Target, a heavy-metal-associated domain-containing protein from Bacteroidota: MRSVKKSATMAIAIVTFLAFTAFTNYKTETVKIQTSAVCGSCESTLKTALSKVDGIKSVSLNVDNAVLTVKYDSKQADTDKIRKAISLAGYDADDVKADPTAYENLHSCCKKDAVH

Starting binder, a nanobody: QVQLQESGGGLVQAGGSLTLSCAVSGLTSSRYYAGWFRQAPGKEREFVAAINWATGRTYYTDSVKGRFTISRDNAKNTVFLQMNSLKPEDTAVYYCAAGRYRGAVPLDDPSKYDYWGQGTQVTVSS

Structure prediction before any mutation:
Amino acid sequence: MRSVKKSATMAIAIVTFLAFTAFTNYKTETVKIQTSAVCGSCESTLKTALSKVDGIKSVSLNVDNAVLTVKYDSKQADTDKIRKAISLAGYDADDVKADPTAYENLHSCCKKDAVH
Amino acid sequence: QVQLQESGGGLVQAGGSLTLSCAVSGLTSSRYYAGWFRQAPGKEREFVAAINWATGRTYYTDSVKGRFTISRDNAKNTVFLQMNSLKPEDTAVYYCAAGRYRGAVPLDDPSKYDYWGQGTQVTVSS
């Protein structure tokens, strides 16, 4: 009688946990982030930097307006982590400033004052 | 040439609501913020709200959070400021402004905005 109660309690907890995980789909979220990127080679740099962040699904740069569109698994990443990764790659991301060392290491055509 | 024209100002009682509009013409850059500033008599022009045109990300000064909403209509090139729960302290000339995104710079600094409207008066009576 007591072992059956313990087994039923553990089974209920396991079923509840599995039902919770079965009903919580991984959700691909999309965020658009205004960046200081100025050219097509900036996209390659940003793709490489964001590939190191778990949960990133796709990265696309619109060169005309420097907006980075990032699709990500919201269980693994969030917009703060994404903005920080852009900063560490040497680009401003919305109101997050670029890491100064990474910025200085960019090719001159990728810096904010570059002439096109 | 870039032009900004505000409309929707007027007299309203405390606790009331008002919607300001700003028509934007001639701006060819897709990399811009649009925003609202206000100036009360004898005071410096102060930041109210801004919106990134391309991303829709919004920014507010603390004193208007929860009461004011900035929005945009991409098709009409128009920026709106919905002002609710108005207080006499909101009385000011309201200016629409636009500036190019140049990286992470202070949005509350008027020197970061290249284009300005003529202003519209908002008066909140007690």

The site lay mostly on the target's strands and loops. One part comprised K32 through V38 and N65 through V67. The other was the aspartate-rich loop from D92 to K97, along with K112 and the helical R83. Residues are numbered sequentially along each chain, not by an antibody scheme.

At the outset, binder R31 in CDR1 rested against target N65. In CDR2, N52 hydrogen-bonded to target Q34, T55 lay against target K32, Q34 and V67, and R57 paired with target D95. In CDR3, Y101 and A104 each hydrogen-bonded to the backbone of the target's acidic loop. Structures and outcomes alike were computed, not measured, with each variant judged by how a model rated its predicted interface. Every substitution was made in the best binder so far, the incumbent.

Step 1 made V105I and P106D in CDR3, where neither original residue kept a steady hold on the target. The variant scored above the starting design and became the incumbent. The new residues made no steady contact either, though binder Y59 now leaned on target D95. An effect on loop shape was possible, but neither substitution could be credited alone.

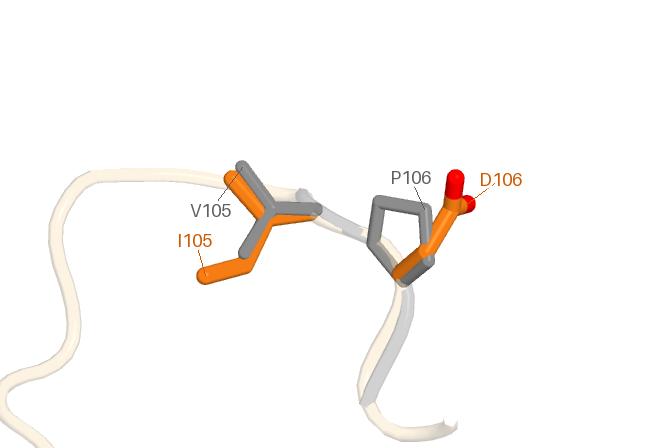
V105I and P106D, old side chains in gray and new in orange, with no target residue (blue in other close-ups) near enough to draw. Here and below, any dashes link polar atoms that lie close in one sampled model; the text counts only contacts that most of the models share.

Step 2 tried A104T in CDR3. The alanine sat against target D92, D95 and K97, its backbone hydrogen-bonded to D92. The result fell far below the incumbent. The model could no longer place the binder with confidence, which suggested that a branched side chain did not fit where the backbone came so close to the target.

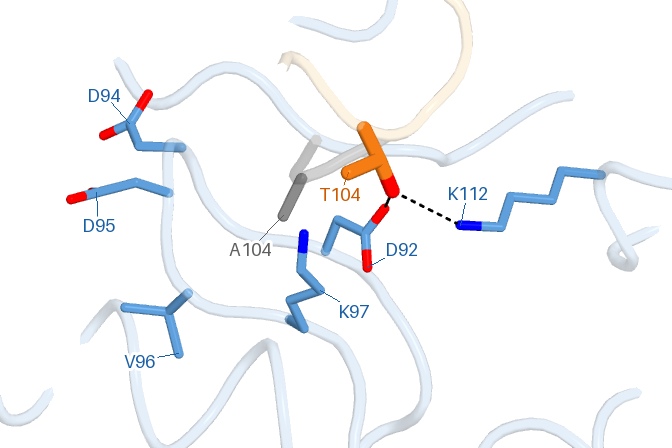
A104T with target D92, D94 through K97, and K112.

Step 3 introduced L107K at a CDR3 position with no lasting target contact. It scored above the incumbent and was carried forward. The lysine only grazed target D95, so the gain may have come from general attraction to the acidic loop.

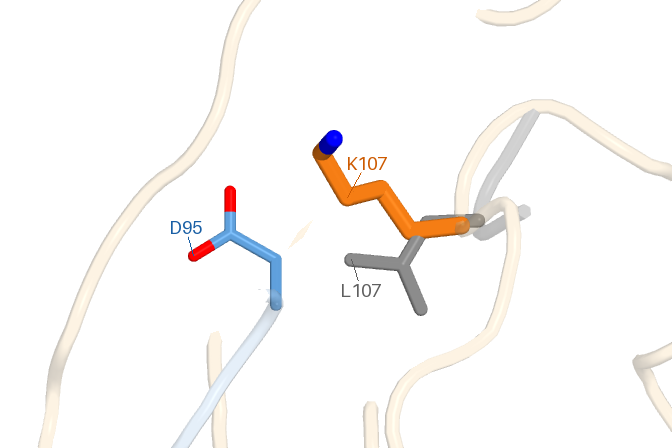
L107K with target D95.

Step 4 combined S30Y, R57D, Y59R and A104D. S30 had hydrogen-bonded to target N65, R57 had formed salt bridges with target D94 and D95, and Y59 and A104 had both touched target D95. This combination scored far below the incumbent and yielded no reliable pose. New aspartates facing an acidic loop were plausible causes, as was crowding at position 104, but the effects could not be separated.

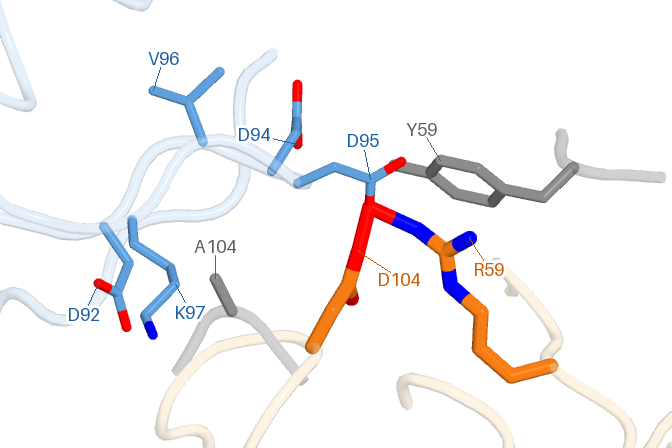
A104D and Y59R with target D92 and D94 through K97.

Step 5 made S30A, A54W, Y101W and A104L. S30 and A104 had their bonds to target N65 and D92, while A54 skimmed target Q34, N65 and V67. Y101 lay across target Q34, T35 and D94, bonding to the D94 backbone. The variant landed far below the incumbent, with its placement uncertain. Enlarging three side chains close to the target probably overfilled the interface.

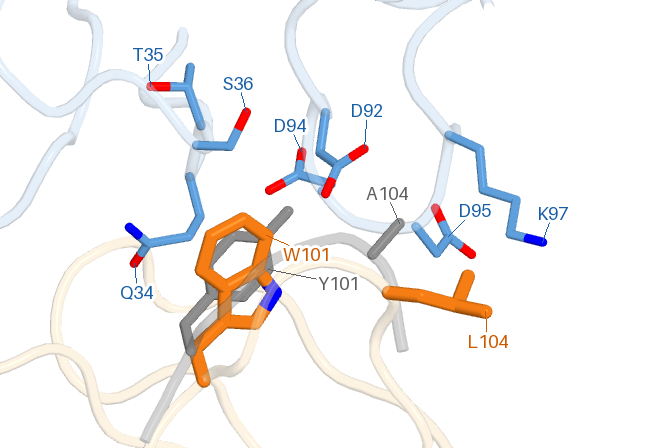
Y101W and A104L with target Q34 through S36, D92, D94, D95 and K97.

Step 6 was Y101F, removing only the hydroxyl from the tyrosine that spanned target Q34, T35 and D94. It scored below the incumbent. The phenylalanine kept only the Q34 contact, and binder T55 came away from target I33. The hydrogen bond to the target's D94 backbone was gone, implying that the hydroxyl had helped anchor the ring.

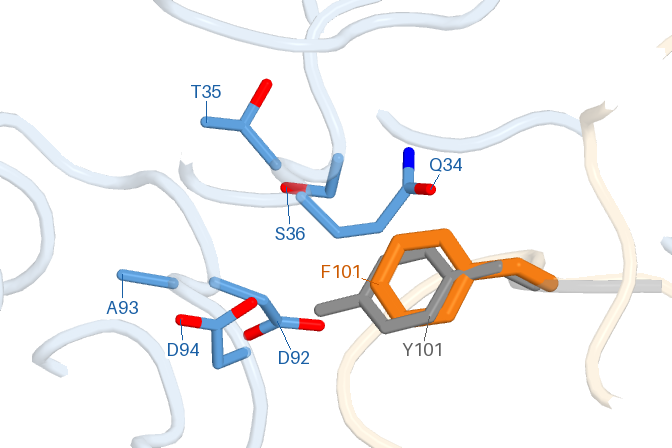
Y101F with target Q34 through S36 and D92 through D94.

Step 7 brought together Y33W, N52T, Y59L and G99A. Binder Y33 had brushed target D94, N52 had bonded to target Q34, Y59 had rested on target D95, and G99 had no steady partner. Scoring above the incumbent, the variant replaced it with all four substitutions.

W33 lay against target D94 and D95, and L59 kept the D95 contact. T52 gave up the bond to target Q34, and A99 still had no partner. Elsewhere, T55 gained a hydrogen bond to target D94 and Y101 gained one to the target's Q34 backbone, while R57 lost its bridge to target D94 and settled against target R83. The larger ring of W33 may have covered the acidic loop better, though its contribution was not isolated.

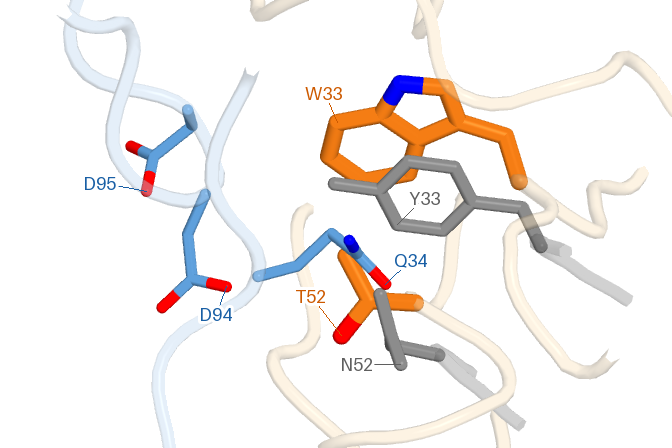
Y33W and N52T with target Q34, D94 and D95.

Step 8 tested I105F, at an isoleucine that by now rested on target K97. The design came in below the incumbent. The phenylalanine found no steady contact, and binder R31 lost a hydrogen bond it had been making to the backbone of target A37. The rigid ring may have fitted this edge of the interface poorly.

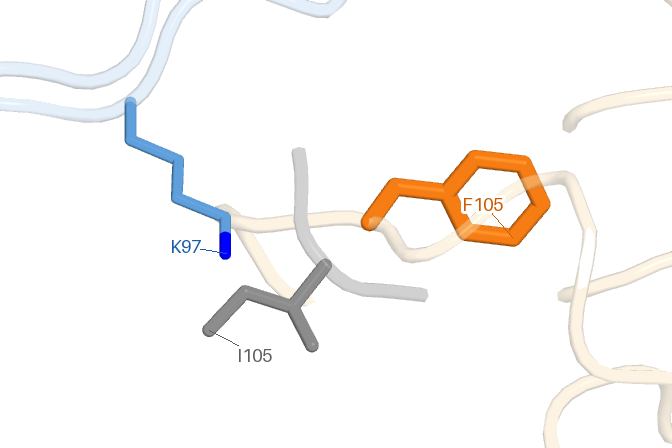
I105F with target K97.

Step 9 paired Y101F with R102E. Y101 had bonded to the backbone of both target Q34 and D94, whereas R102 only skirted target S36 and K112. The pair scored below the incumbent. E102 stayed just as peripheral, and F101 preserved the ring's packing but neither hydrogen bond. R31 also lost its bond to target A37. Together with step 6, this pointed to the missing hydroxyl.

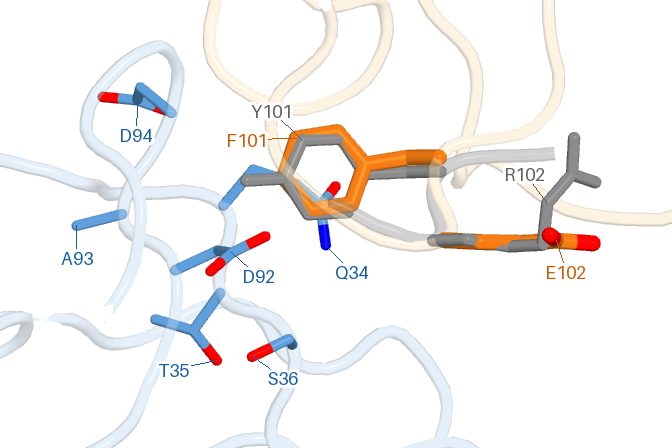
Y101F and R102E with target Q34 through S36 and D92 through D94.

Step 10 made Y101L, putting an aliphatic side chain in place of the ring that covered target Q34, T35 and D94. The score dropped far below the incumbent's. Leucine reached only Q34 and made neither backbone bond. Binder S30, R31 and T55 also lost contacts with target N65, A37 and Q34, respectively. Since phenylalanine had cost less, the flat ring appeared to matter as well as the hydroxyl.

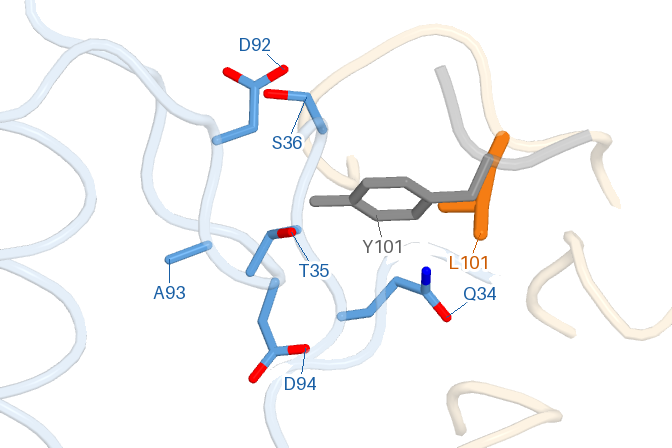
Y101L with target Q34 through S36 and D92 through D94.

Step 11 applied R31F to the CDR1 arginine that bonded to the backbone of target A37. It scored far below the incumbent. F31 had no steady partner, and the pose shifted. Y101 left target Q34 and bonded to target K112, R102 engaged target A37 and A66, and S30 lost target N65. The long, polar arginine may have helped set the binder's orientation.

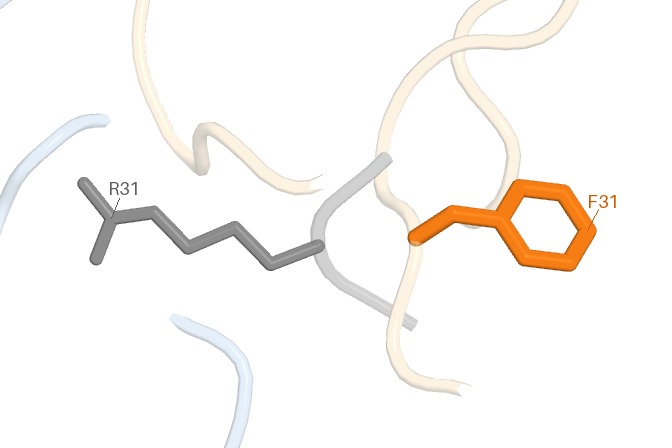
R31F, with the old binder laid onto the new pose and no target residue near enough to draw.

Step 12 combined A54V, R57E, Y101S and A104H. A54 had lightly touched target Q34 and V67, R57 had bridged to target D95, and Y101 and A104 had held target Q34, D94 and D92 through hydrogen bonds. The outcome was far below the incumbent, with no dependable structure to inspect. Losing the ring at 101 and adding bulk at 104 both echoed earlier costly single substitutions.

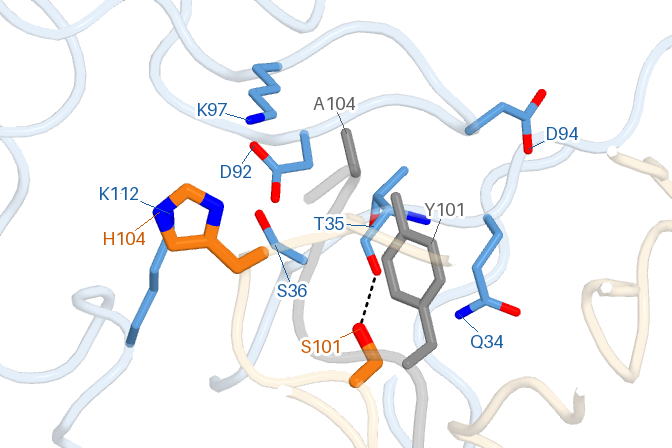
Y101S and A104H with target Q34 through S36, D92, D94, K97 and K112.

Step 13 made T52A, R57D, L59I and Y101L. T52 had grazed target Q34 and D94, Y101 had bonded to both, and R57 and L59 had contacted target D95. The variant scored far below the incumbent and could not be confidently positioned. Y101L alone had already caused a large drop, and an aspartate at 57 may have added repulsion.

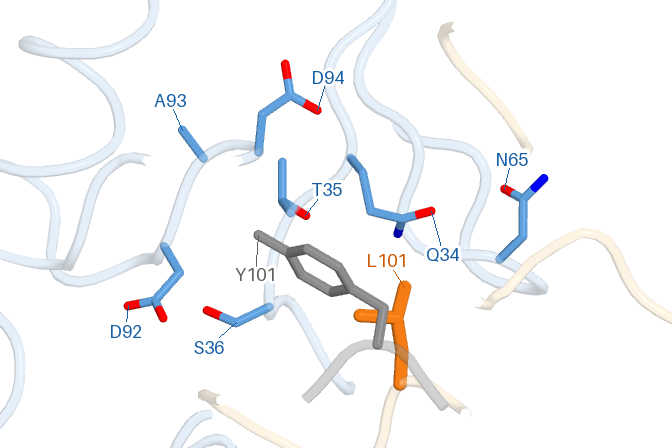
Y101L, with the variant laid onto the earlier design's pose, among target Q34 through S36, N65 and D92 through D94.

Step 14 tried S30D and K107L. The serine had bonded to target N65, and the lysine had lain against target D95. The pair scored about level with the incumbent, which stayed. D30 kept the bond and added packing on N65, L107 only brushed D95, and binder D106 formed a salt bridge with target K97. R31 lost its bond to target A37, so that bond did not appear indispensable. Gains and losses may have cancelled.

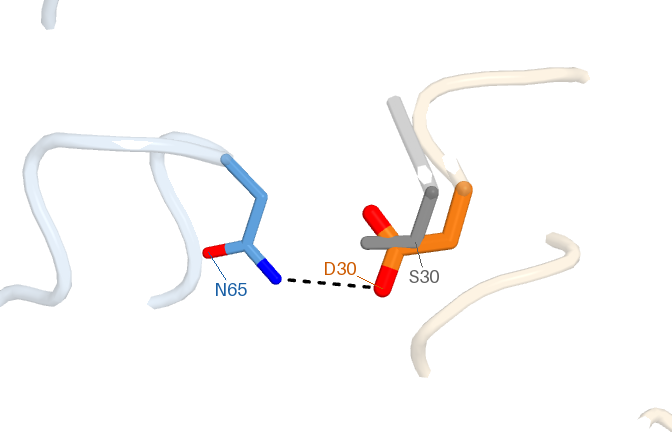
S30D with target N65.

Step 15 was R57V. The arginine had bridged to target D95 and touched target D94, but also pressed against the like-charged target R83. The score was essentially unchanged, and the substitution was not kept. Valine retained only the D94 contact. Relief from repulsion may have offset the lost salt bridge.

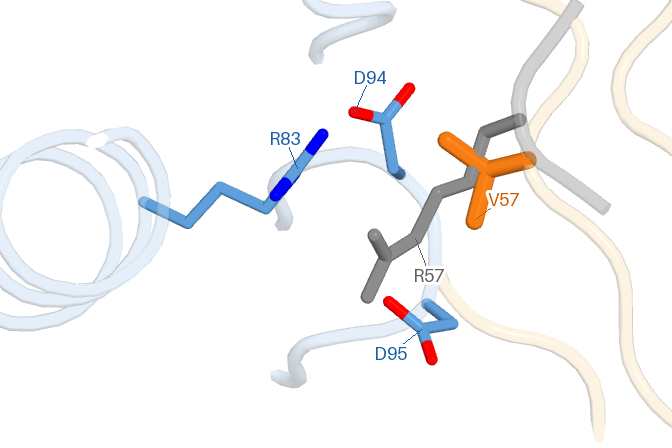
R57V with target R83, D94 and D95.

Step 16 joined R57Y with I105R, replacing the arginine between target R83 and D95 and the isoleucine on target K97. The variant roughly tied with the incumbent and did not displace it. Y57 lay against target R83, D94 and D95 and hydrogen-bonded to D95, while R105 just reached target D92. R31 gained contact with target A66, but W33 and T55 lost some of their contacts. The interface seemed to have been rearranged without net benefit.

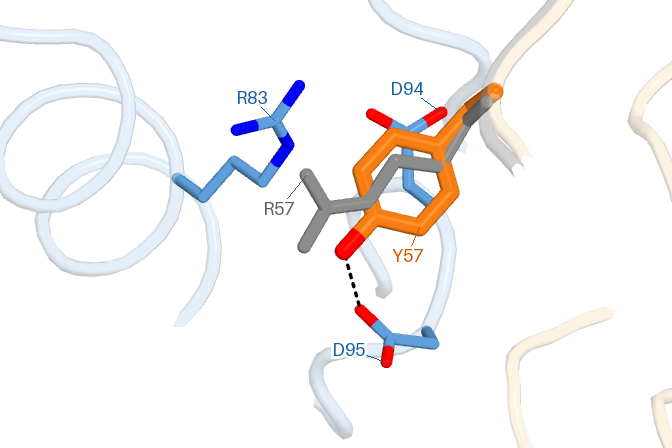
R57Y with target R83, D94 and D95.

Step 17 made R57G, L59D, R102Y and G103P. R57 and L59 had both engaged target D95. R102 had skimmed target S36 and K112, and G103 had skimmed target D92, D94 and K112. The set scored far below the incumbent, and no trustworthy pose emerged. An aspartate facing target D95, or a proline constraining the backbone beside binder A104, could have been responsible.

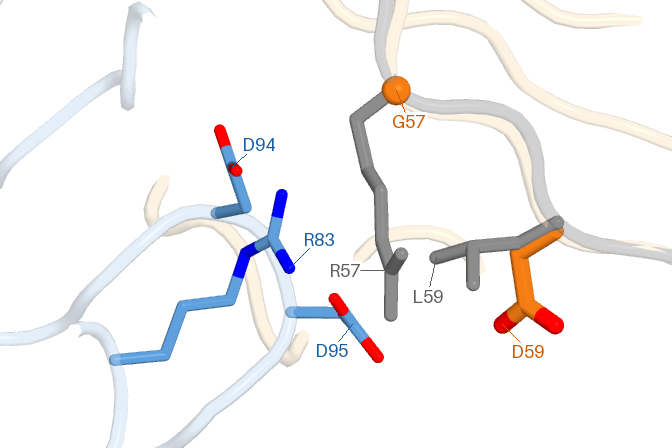
R57G and L59D, with the variant laid onto the earlier design's pose, beside target R83, D94 and D95.

Step 18 tested Y101W alone, enlarging the ring that bonded to the backbone of target Q34 and D94. It scored below the incumbent. Tryptophan spread over target Q34, T35, S36, D92 and D94, and binder D106 gained a bridge to target K97. However, both backbone bonds disappeared, as did the hydrogen bonds from S30 and R31. Broader packing apparently could not replace the tyrosine's polar fit.

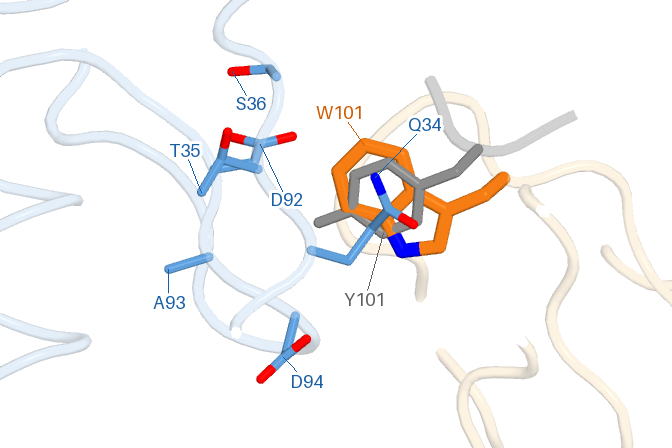
Y101W with target Q34 through S36 and D92 through D94.

The best design overall was the one from step 7, carrying Y33W, N52T, Y59L, G99A, V105I, P106D and L107K. It scored far above the starting nanobody, and its interface was predicted with confidence.

Final sequence: QVQLQESGGGLVQAGGSLTLSCAVSGLTSSRYWAGWFRQAPGKEREFVAAITWATGRTLYTDSVKGRFTISRDNAKNTVFLQMNSLKPEDTAVYYCAAARYRGAIDKDDPSKYDYWGQGTQVTVSS

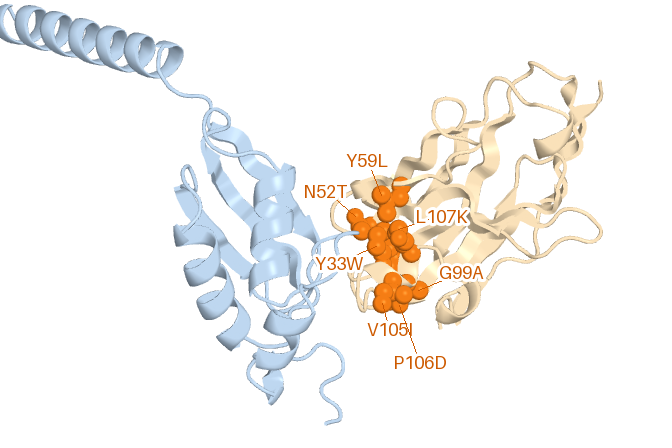
The whole final complex, with the target in pale blue, the binder in pale orange and side chains that differ from the start as orange spheres.

Against this target, the predictions favored a closely fitted CDR3 with tyrosine at 101 and alanine at 104. The tyrosine offered a flat ring to target Q34, T35 and D94 and hydrogen bonds to the backbone there, a combination that phenylalanine, leucine and tryptophan did not reproduce. The small alanine appeared to let its own backbone reach target D92, and even threonine was too much. In CDR1, arginine at 31 was strongly preferred to phenylalanine, while either serine or aspartate at 30 could bond to target N65. T55, never varied, linked the target's strands to its D94.

Around that core, the favored design surrounded target D95 with W33, L59 and K107 and placed I105 on target K97. Of those additions, only the lysine was shown to help alone. Position 57 was more tolerant, accepting valine or, alongside I105R, tyrosine. The predictions argued against enlarging 104, replacing Y101, or putting phenylalanine at 31 or 105. More tentatively, since these were tested only in combinations, they also disfavored acidic side chains at 57, 59 and 104, facing the target's aspartates.